Mutating a nanobody against a GerMN domain-containing protein

The surface this nanobody covers is a stretch of beta strands and neighboring loops on a GerMN domain-containing protein from Pseudonocardiaceae. It offers nonpolar side chains, exposed backbone and a few polar groups. All structures and binding outcomes here come from computational prediction, and none has been measured.

Target sequence: MKRALVMVALLLAGCGVQPTAPIGGSRATGAVIYLVQDGEVTPVLRPTRHESSKLSALELLAEGATPGGLYTTEVPRELGPRSVDGVTVTVTADVAALSTVAVTQIVCTAAIPQPVTLRGGGQTRGPLSCPV

Starting nanobody: QVQLVESGGGLVQAGGSLRLSCAASGRISKIKQVGWFRQAPGKERESVAAIKWKPTTQHYADSVKGRFTISRDNSKNTVYLQMNSLKPEDTAVYYCAAIIADEDKLGELEEYWGQGTQVTVSS

Backbone model:
């Protein structure tokens, strides 16, 4: 593949600059979460220190809107994301009590291409697809 | 995939202006938004501004509101950050990033980052 051919040549070129990996400093990683802006559920890119997972994106969503007041959220801070397994998202919060907007934010943030089943508080919602 | 290349950084005196460019290439028809972010040494990367495609709207961090303007030129597939009234606190590496939708997968988005451009504001 192109990396194998280039890597052989570049290993002779010098230290600190490699075509396949960043060298030192911070890495560019992020997560897309869905927040509310002007009444619409919208994707927002959050920079992260580590590579994100579907579960960690839901944890970020539960932390709330970013500083600066650009966005709002209907997702409760006590959402309690527990797992993402296949199409099933499990949280500790009572999912029957979540607003339609909050459910939309959660389902879209989970980034599952199939309809999502949301479980929490002994309740189930779904299957649901991200409508946005 | 999409490639993003930032340009326009440099050294400027406080109170001065710079315009950053983020040129996109590749599968650009699926871009839903582009954002500018910045990272000062030893600090976490933070959001500065974002522009969405449909409908076109702009958003700014409070620390830059009124001083920075994000815009796009569809004919050049380029997003700009006009930075006016620059302060030493604006010194950072500035990154653009895009959120891109997969046409045949509902709710699937990917993010792509540029390599960054240095902005240094001297007092």
């Amino acid at each position: 593949m192109k990396r194998a051919l280039v890597m052989v040549a570049l290993l002779l070129a010098g230290c600190g600059v490699q075509p396949t990996a960043p060298i030192g400093g911070s890495r560019a990683t992020g997560a897309v979460i869905y927040l509310v802006q002007d009444g619409e559920v919208t994707p927002v890119l959050r920079p992260t220190r580590h590579e994100s997972s579907k579960l960690s994106a839901l944890e970020l969503l539960a932390e709330g809107a970013t500083p600066g007041g650009l966005y709002t959220t209907e997702v409760p801070r006590e959402l309690g994301p527990r797992s993402v397994d296949g199409v099933t998202v499990t949280v500790t919060a009572d999912v029957a009590a979540l607003s339609t907007v909050a459910v939309t934010q959660i389902v879209c943030t989970a980034a599952i291409p199939q309809p999502v089943t949301l479980r929490g508080g002994g309740q189930t919602r779904g299957p649901l697809s991200c409508p946005v | 995939q999409v490639q993003l290349v930032e340009s326009g950084g440099g050294l400027v005196q406080a109170g001065g202006s710079l315009r950053l460019s983020c040129a996109a290439s590749g599968r650009i028809s699926k871009i839903k938004q582009v954002g500018w972010f910045r990272q000062a040494p030893g600090k976490e990367r933070e959001s500065v501004a974002a522009i969405k495609w449909k409908p076109t709207t702009q958003h700014y961090a409070d620390s830059v509101k009124g001083r920075f303007t994000i815009s796009r030129d569809n004919s050049k597939n380029t997003v700009y950050l006009q930075m006016n009234s620059l302060k030493p606190e604006d010194t950072a590496v500035y990154y653009c990033a895009a959120i891109i939708a997969d046409e045949d997968k509902l709710g699937e988005l990917e993010e792509y980052w540029g390599q960054g451009t240095q902005v240094t504001v001297s007092s």

Numbering runs sequentially along each chain rather than by an antibody scheme. Target residues are always labeled as such, and all others belong to the nanobody.

The starting design is the first lead. Its framework residues F37 and W113 rest against target L45 and P47, while I99, L109 and E111 in CDR3 cover target V32, P43 and L45. Q33 in CDR1 and K52 and H59 in CDR2 supply hydrogen bonds.

The first candidate combines I99D and G107A, and it appears to compromise predicted binding severely. I99 lies against target V32 and L45, whereas G107 only grazes target Y34 and A111. The variant cannot be placed reliably. Burying a carboxylate against nonpolar side chains is costly, making aspartate the likelier culprit.

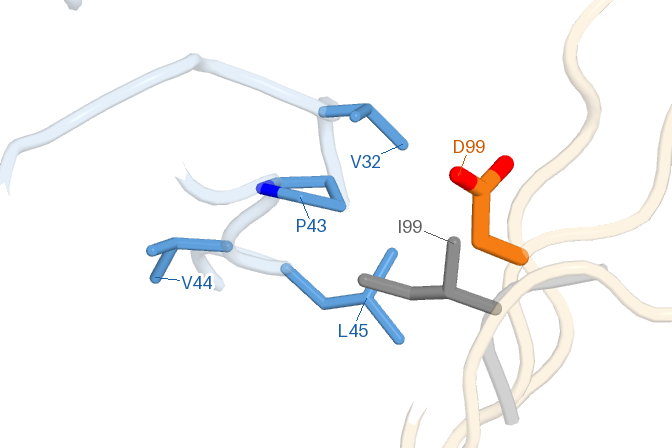
I99D beside target V32, P43, V44 and L45, with the old side chain gray, the new one orange and target residues blue. These views use one predicted model apiece and draw its polar contacts as dashes; the discussion ignores those that don't recur across predictions.

Engineered into the current lead, Q33A with I99D greatly loosens modelled binding. Alanine cannot make the hydrogen bond from Q33 to the backbone of target P43, and again no dependable pose emerges. The shared aspartate draws suspicion, so this says little about Q33 itself.

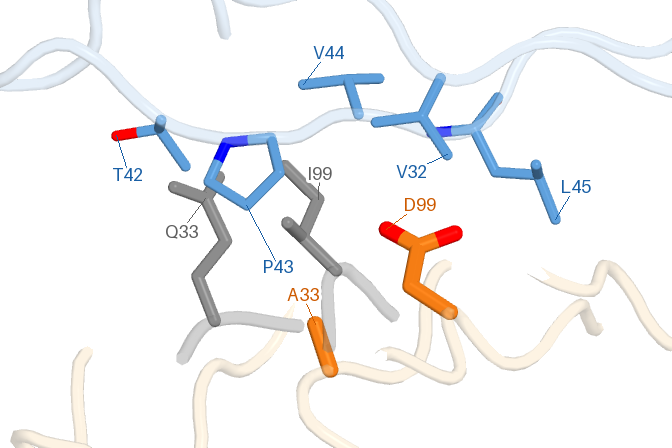
I99D and Q33A beside target V32, T42, P43 and L45.

Between the current lead and the L106F, G107A variant, neither is predicted to bind better. Position 106 trades a faint touch on target P113 for faint ones on target Y34 and V132, and the new methyl at 107 meets target A111. The lead stays, but the tolerance of G107A here points to I99D as the cause of the first loss.

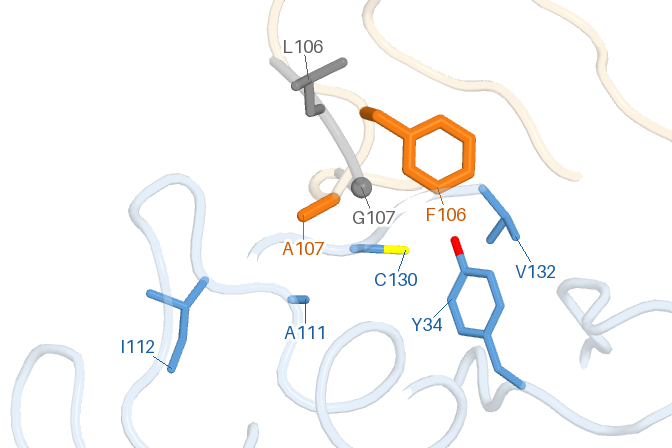
G107A and L106F near target Y34, A111 and V132.

Per the model, G107H with E111W probably lowers affinity. Histidine reaches target A111, I112, P113 and C130. Where E111 leaned on target L45, tryptophan also spreads over target A28 and G30 through V32, hydrogen bonding to the backbone of target A28. Yet the pose shifts and W113 leaves target T29, so the added bulk may cost more than its contacts return.

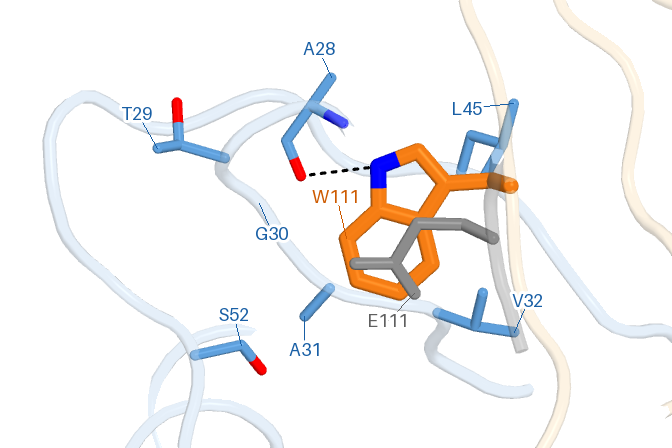
E111W beside target A28, G30, V32 and L45.

H59P with G107Y appears to boost predicted binding, and this candidate becomes the current lead. Proline in CDR2 gives up a hydrogen bond to target Q37 but still sits against target Q37 and L70, adding target Y71. Tyrosine covers target A111, I112 and P113, a nonpolar patch suited to a ring. The pose shifts, bringing S47 onto target L70 and the T57 backbone into a hydrogen bond with target Q37. Either mutation could be responsible.

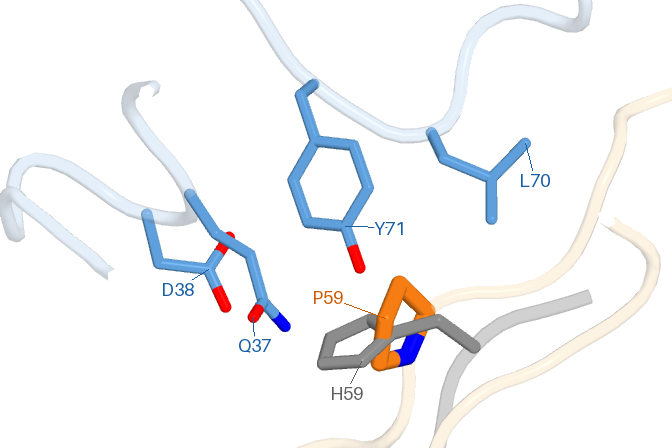
H59P beside target Q37, L70 and Y71.

Introduced into this lead, P59V and E110Y sharply weaken expected binding, leaving no trustworthy pose. Valine replaces the rigid ring beside target L70 and Y71, and tyrosine removes the salt bridge from E110 to target R27. Either could explain the loss.

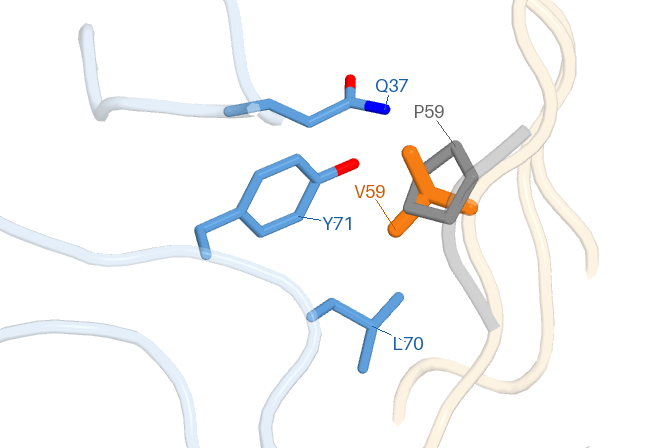
P59V beside target Q37, L70 and Y71.

Of the current lead and the E108W, E111F variant, the better predicted binder is the lead. Tryptophan swaps a salt bridge with target K54 for glancing contact. Phenylalanine spreads over target A28 through A31 but loses the hydrogen bond from E111 to the backbone of target G30, and I99 leaves target V32 and V44. As with tryptophan earlier, a ring at 111 may crowd the interface.

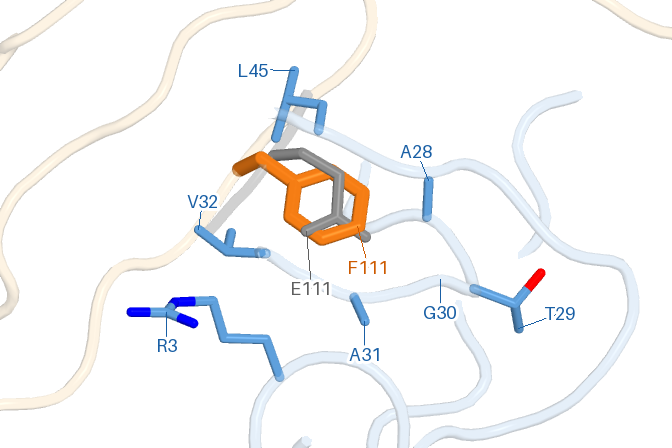
E111F beside target A28, T29, G30, A31 and L45.

According to the model, Y107F with L109K probably reduces affinity. Phenylalanine keeps the tyrosine's contacts, which directs attention to position 109. Leucine there covers target V32 and P43, while lysine keeps the former, leaves the latter and hydrogen bonds to target Y34. The pose shifts and E110 loses its salt bridge. A new polar bond seems a poor trade for nonpolar cover here.

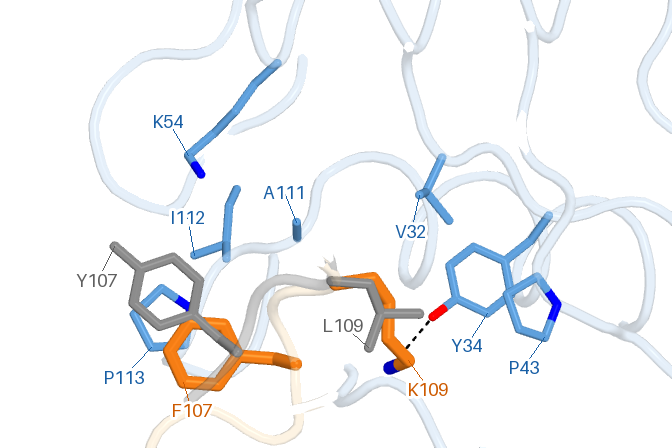
Y107F and L109K near target V32, Y34, P43, A111 and P113.

I99E with E103G appears to damage predicted binding badly, and the complex becomes uncertain. E103 has no stable target contact, whereas I99 now nestles among target V32, P43, V44 and L45. An acid in this nonpolar site is again the likely problem, though glycine could also loosen CDR3.

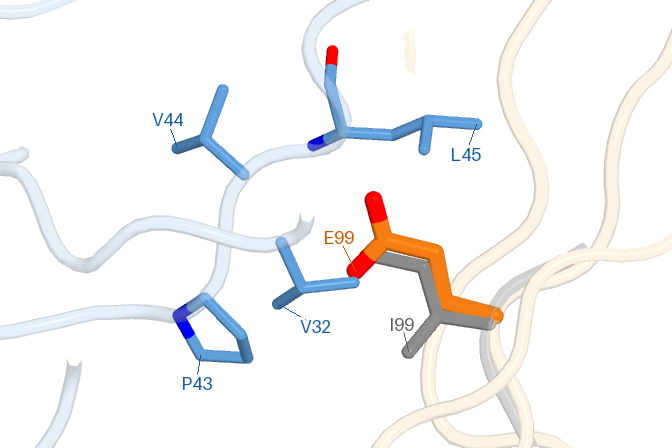
I99E beside target V32, P43, V44 and L45.

Built into the current lead, Q33L and L109I greatly loosen modelled binding, with no reliable placement. Leucine at 33 cannot hydrogen bond to the backbone of target P43. Isoleucine at 109 stays nonpolar but branches nearer the backbone, which may fit target V32 and P43 less well. The two effects cannot be separated.

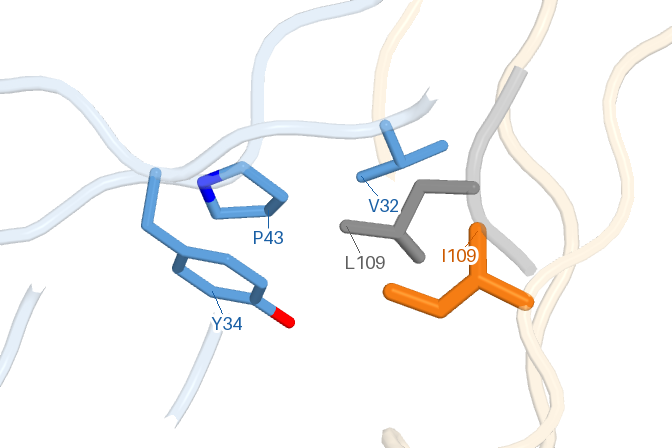
L109I beside target V32, Y34 and P43.

Comparing the current lead with the I99L, E111A variant, the prediction favors the variant, which becomes the new lead. Of the isoleucine's partners, leucine keeps only target P43. Alanine gives up the hydrogen bond to target G30 but stays on target L45, and its backbone now bonds to that of target A28. A small, uncharged side chain may let the chains meet more comfortably, although leucine could share the credit.

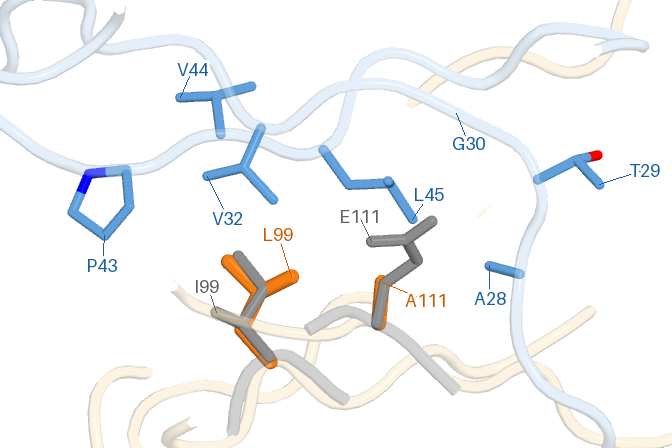
E111A and I99L beside target A28, G30, V32, P43 and L45.

Per the model, L109D with E110Y probably lowers affinity a great deal, and no firm pose remains. Aspartate puts a charge where leucine covers target V32 and P43. E110 only brushes target R27 in this lead, so the acid is the easier explanation, but E110Y has now accompanied two large losses.

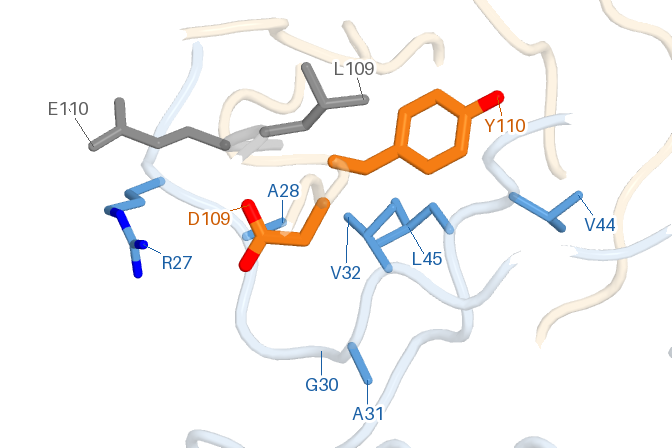
L109D and E110Y near target R27, V32 and L45.

L99P with E108R appears to compromise computed binding heavily. Proline hardly reaches target P43 and may distort the base of CDR3, while F37 leaves target L45. Arginine forfeits the salt bridge with target K54 and lands near target R27, where like charges should repel.

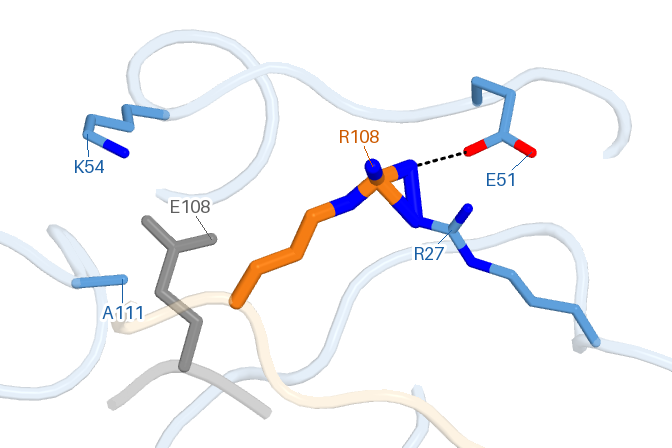
E108R near target R27, E51, K54 and A111.

Engineered into the current lead, L99D and E108N greatly loosen predicted binding. Aspartate sits against target V32 instead of P43, and neutral asparagine loses the salt bridge to target K54 without finding another partner. The pose shifts, pulling L109 off target P43 and breaking the hydrogen bonds of T57. Both mutations remove chemistry that seems to match the target.

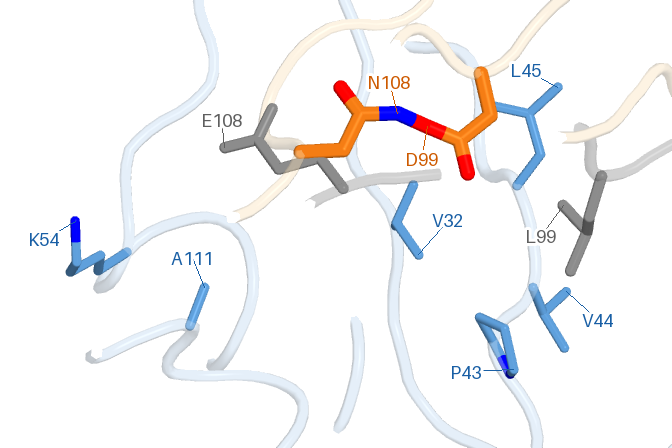
E108N and L99D near target V32, P43, L45 and K54.

Of the current lead and the T56I, A97V variant, the better modelled binder is the variant, and both mutations carry forward. Position 56 in CDR2 has no lasting target contact either way, and position 97 in CDR3 only skims target L45 before and after. P55 gains contact with target E40, while K52 and T57 lose hydrogen bonds. The contacts do not explain this gain.

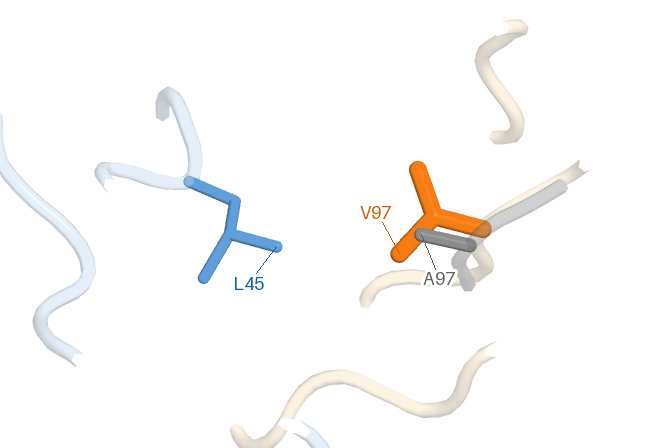
A97V beside target L45.

In the model, L99F with Y107W probably cuts affinity sharply. Phenylalanine extends from target P43 to target V44 and L45, and tryptophan covers target A111 and P113 just as tyrosine does. Meanwhile L109 leaves target V32 and E110 loses its salt bridge to target R27. The larger rings may push neighboring CDR3 residues out of place.

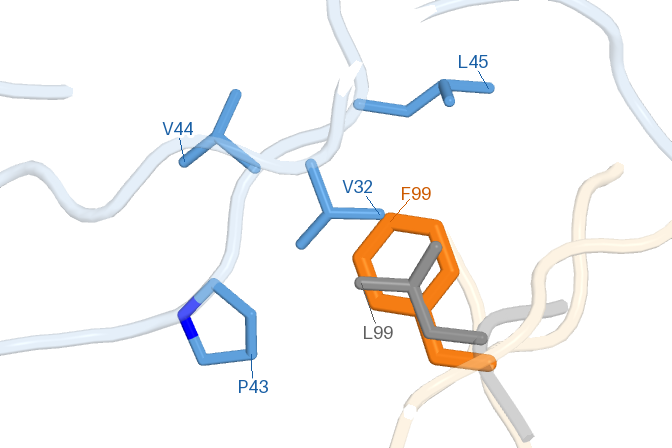
L99F beside target V32, P43, V44 and L45.

K52R with Y112E appears to weaken predicted binding. Arginine keeps the lysine's contact with target T42 and adds hydrogen bonds to it and to the backbone of target V41. Glutamate, however, loses the tyrosine's contact with target R27 and forms no salt bridge in return. The backbone bond from A111 to target A28 also disappears, suggesting that losses along CDR3 outweigh the new bonds.

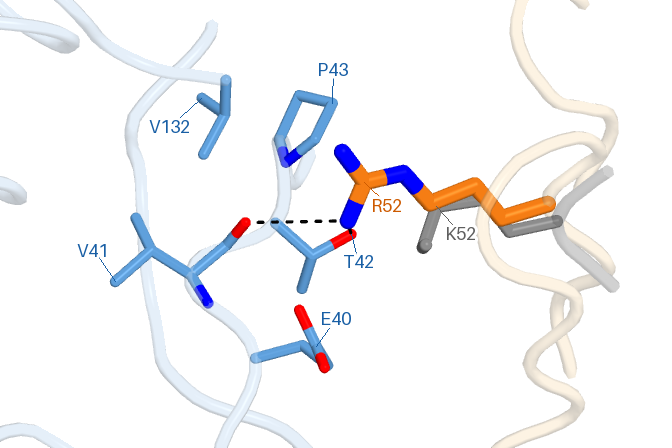
K52R beside target E40, V41, T42 and P43.

Placed in the current lead, L99E and L109V greatly loosen expected binding and yield no credible pose. Both leucines lie against target P43, with L109 also covering target V32. An acid and a shorter side chain plausibly leave that patch poorly matched.

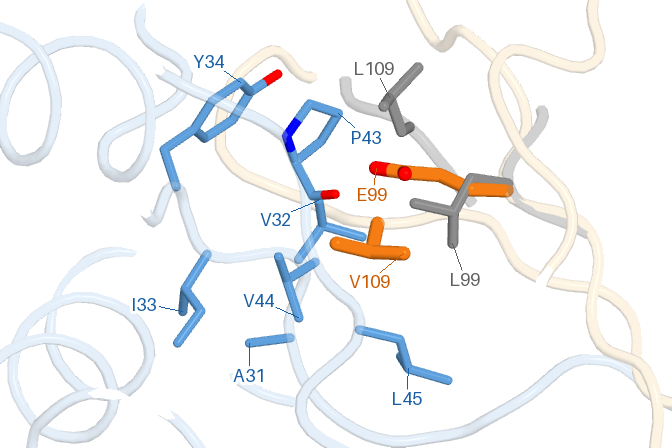
L109V and L99E near target V32, Y34, P43 and L45.

The best design overall is the T56I, A97V candidate, which also carries H59P, I99L, G107Y and E111A. It is predicted to bind far better than the starting nanobody, with a confidently modelled interface.

Final nanobody: QVQLVESGGGLVQAGGSLRLSCAASGRISKIKQVGWFRQAPGKERESVAAIKWKPITQPYADSVKGRFTISRDNSKNTVYLQMNSLKPEDTAVYYCVALIADEDKLYELEAYWGQGTQVTVSS

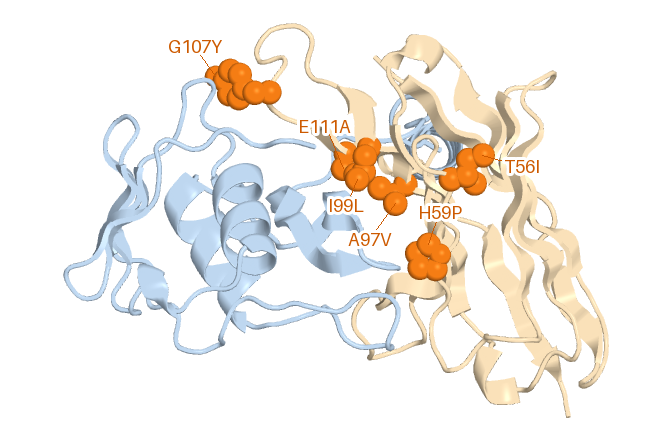
The final complex, with the target pale blue, the nanobody pale orange and side chains that differ from the start as orange spheres.

For this target, the predictions favor medium-sized aliphatic side chains over the strand surface around target V32 and P43: leucine or isoleucine at 99 and leucine at 109, with Q33 bonding to the target backbone alongside. They favor alanine at 111 against target L45, tyrosine at 107 over target A111 and P113, and proline at 59 against target L70 and Y71. Framework F37 and W113 cover target P47. Acids belong at 108 and 110, facing target K54 and R27, with Y112 also resting on that arginine.

The predictions disfavor charge at 99 or 109, proline or phenylalanine at 99, beta-branched residues at 109, aromatic rings at 111 and loss of the acids at 108 and 110. Because mutations come in pairs, these preferences are inferences. Extra contacts alone are a poor guide, since several candidates gain them while losing predicted affinity.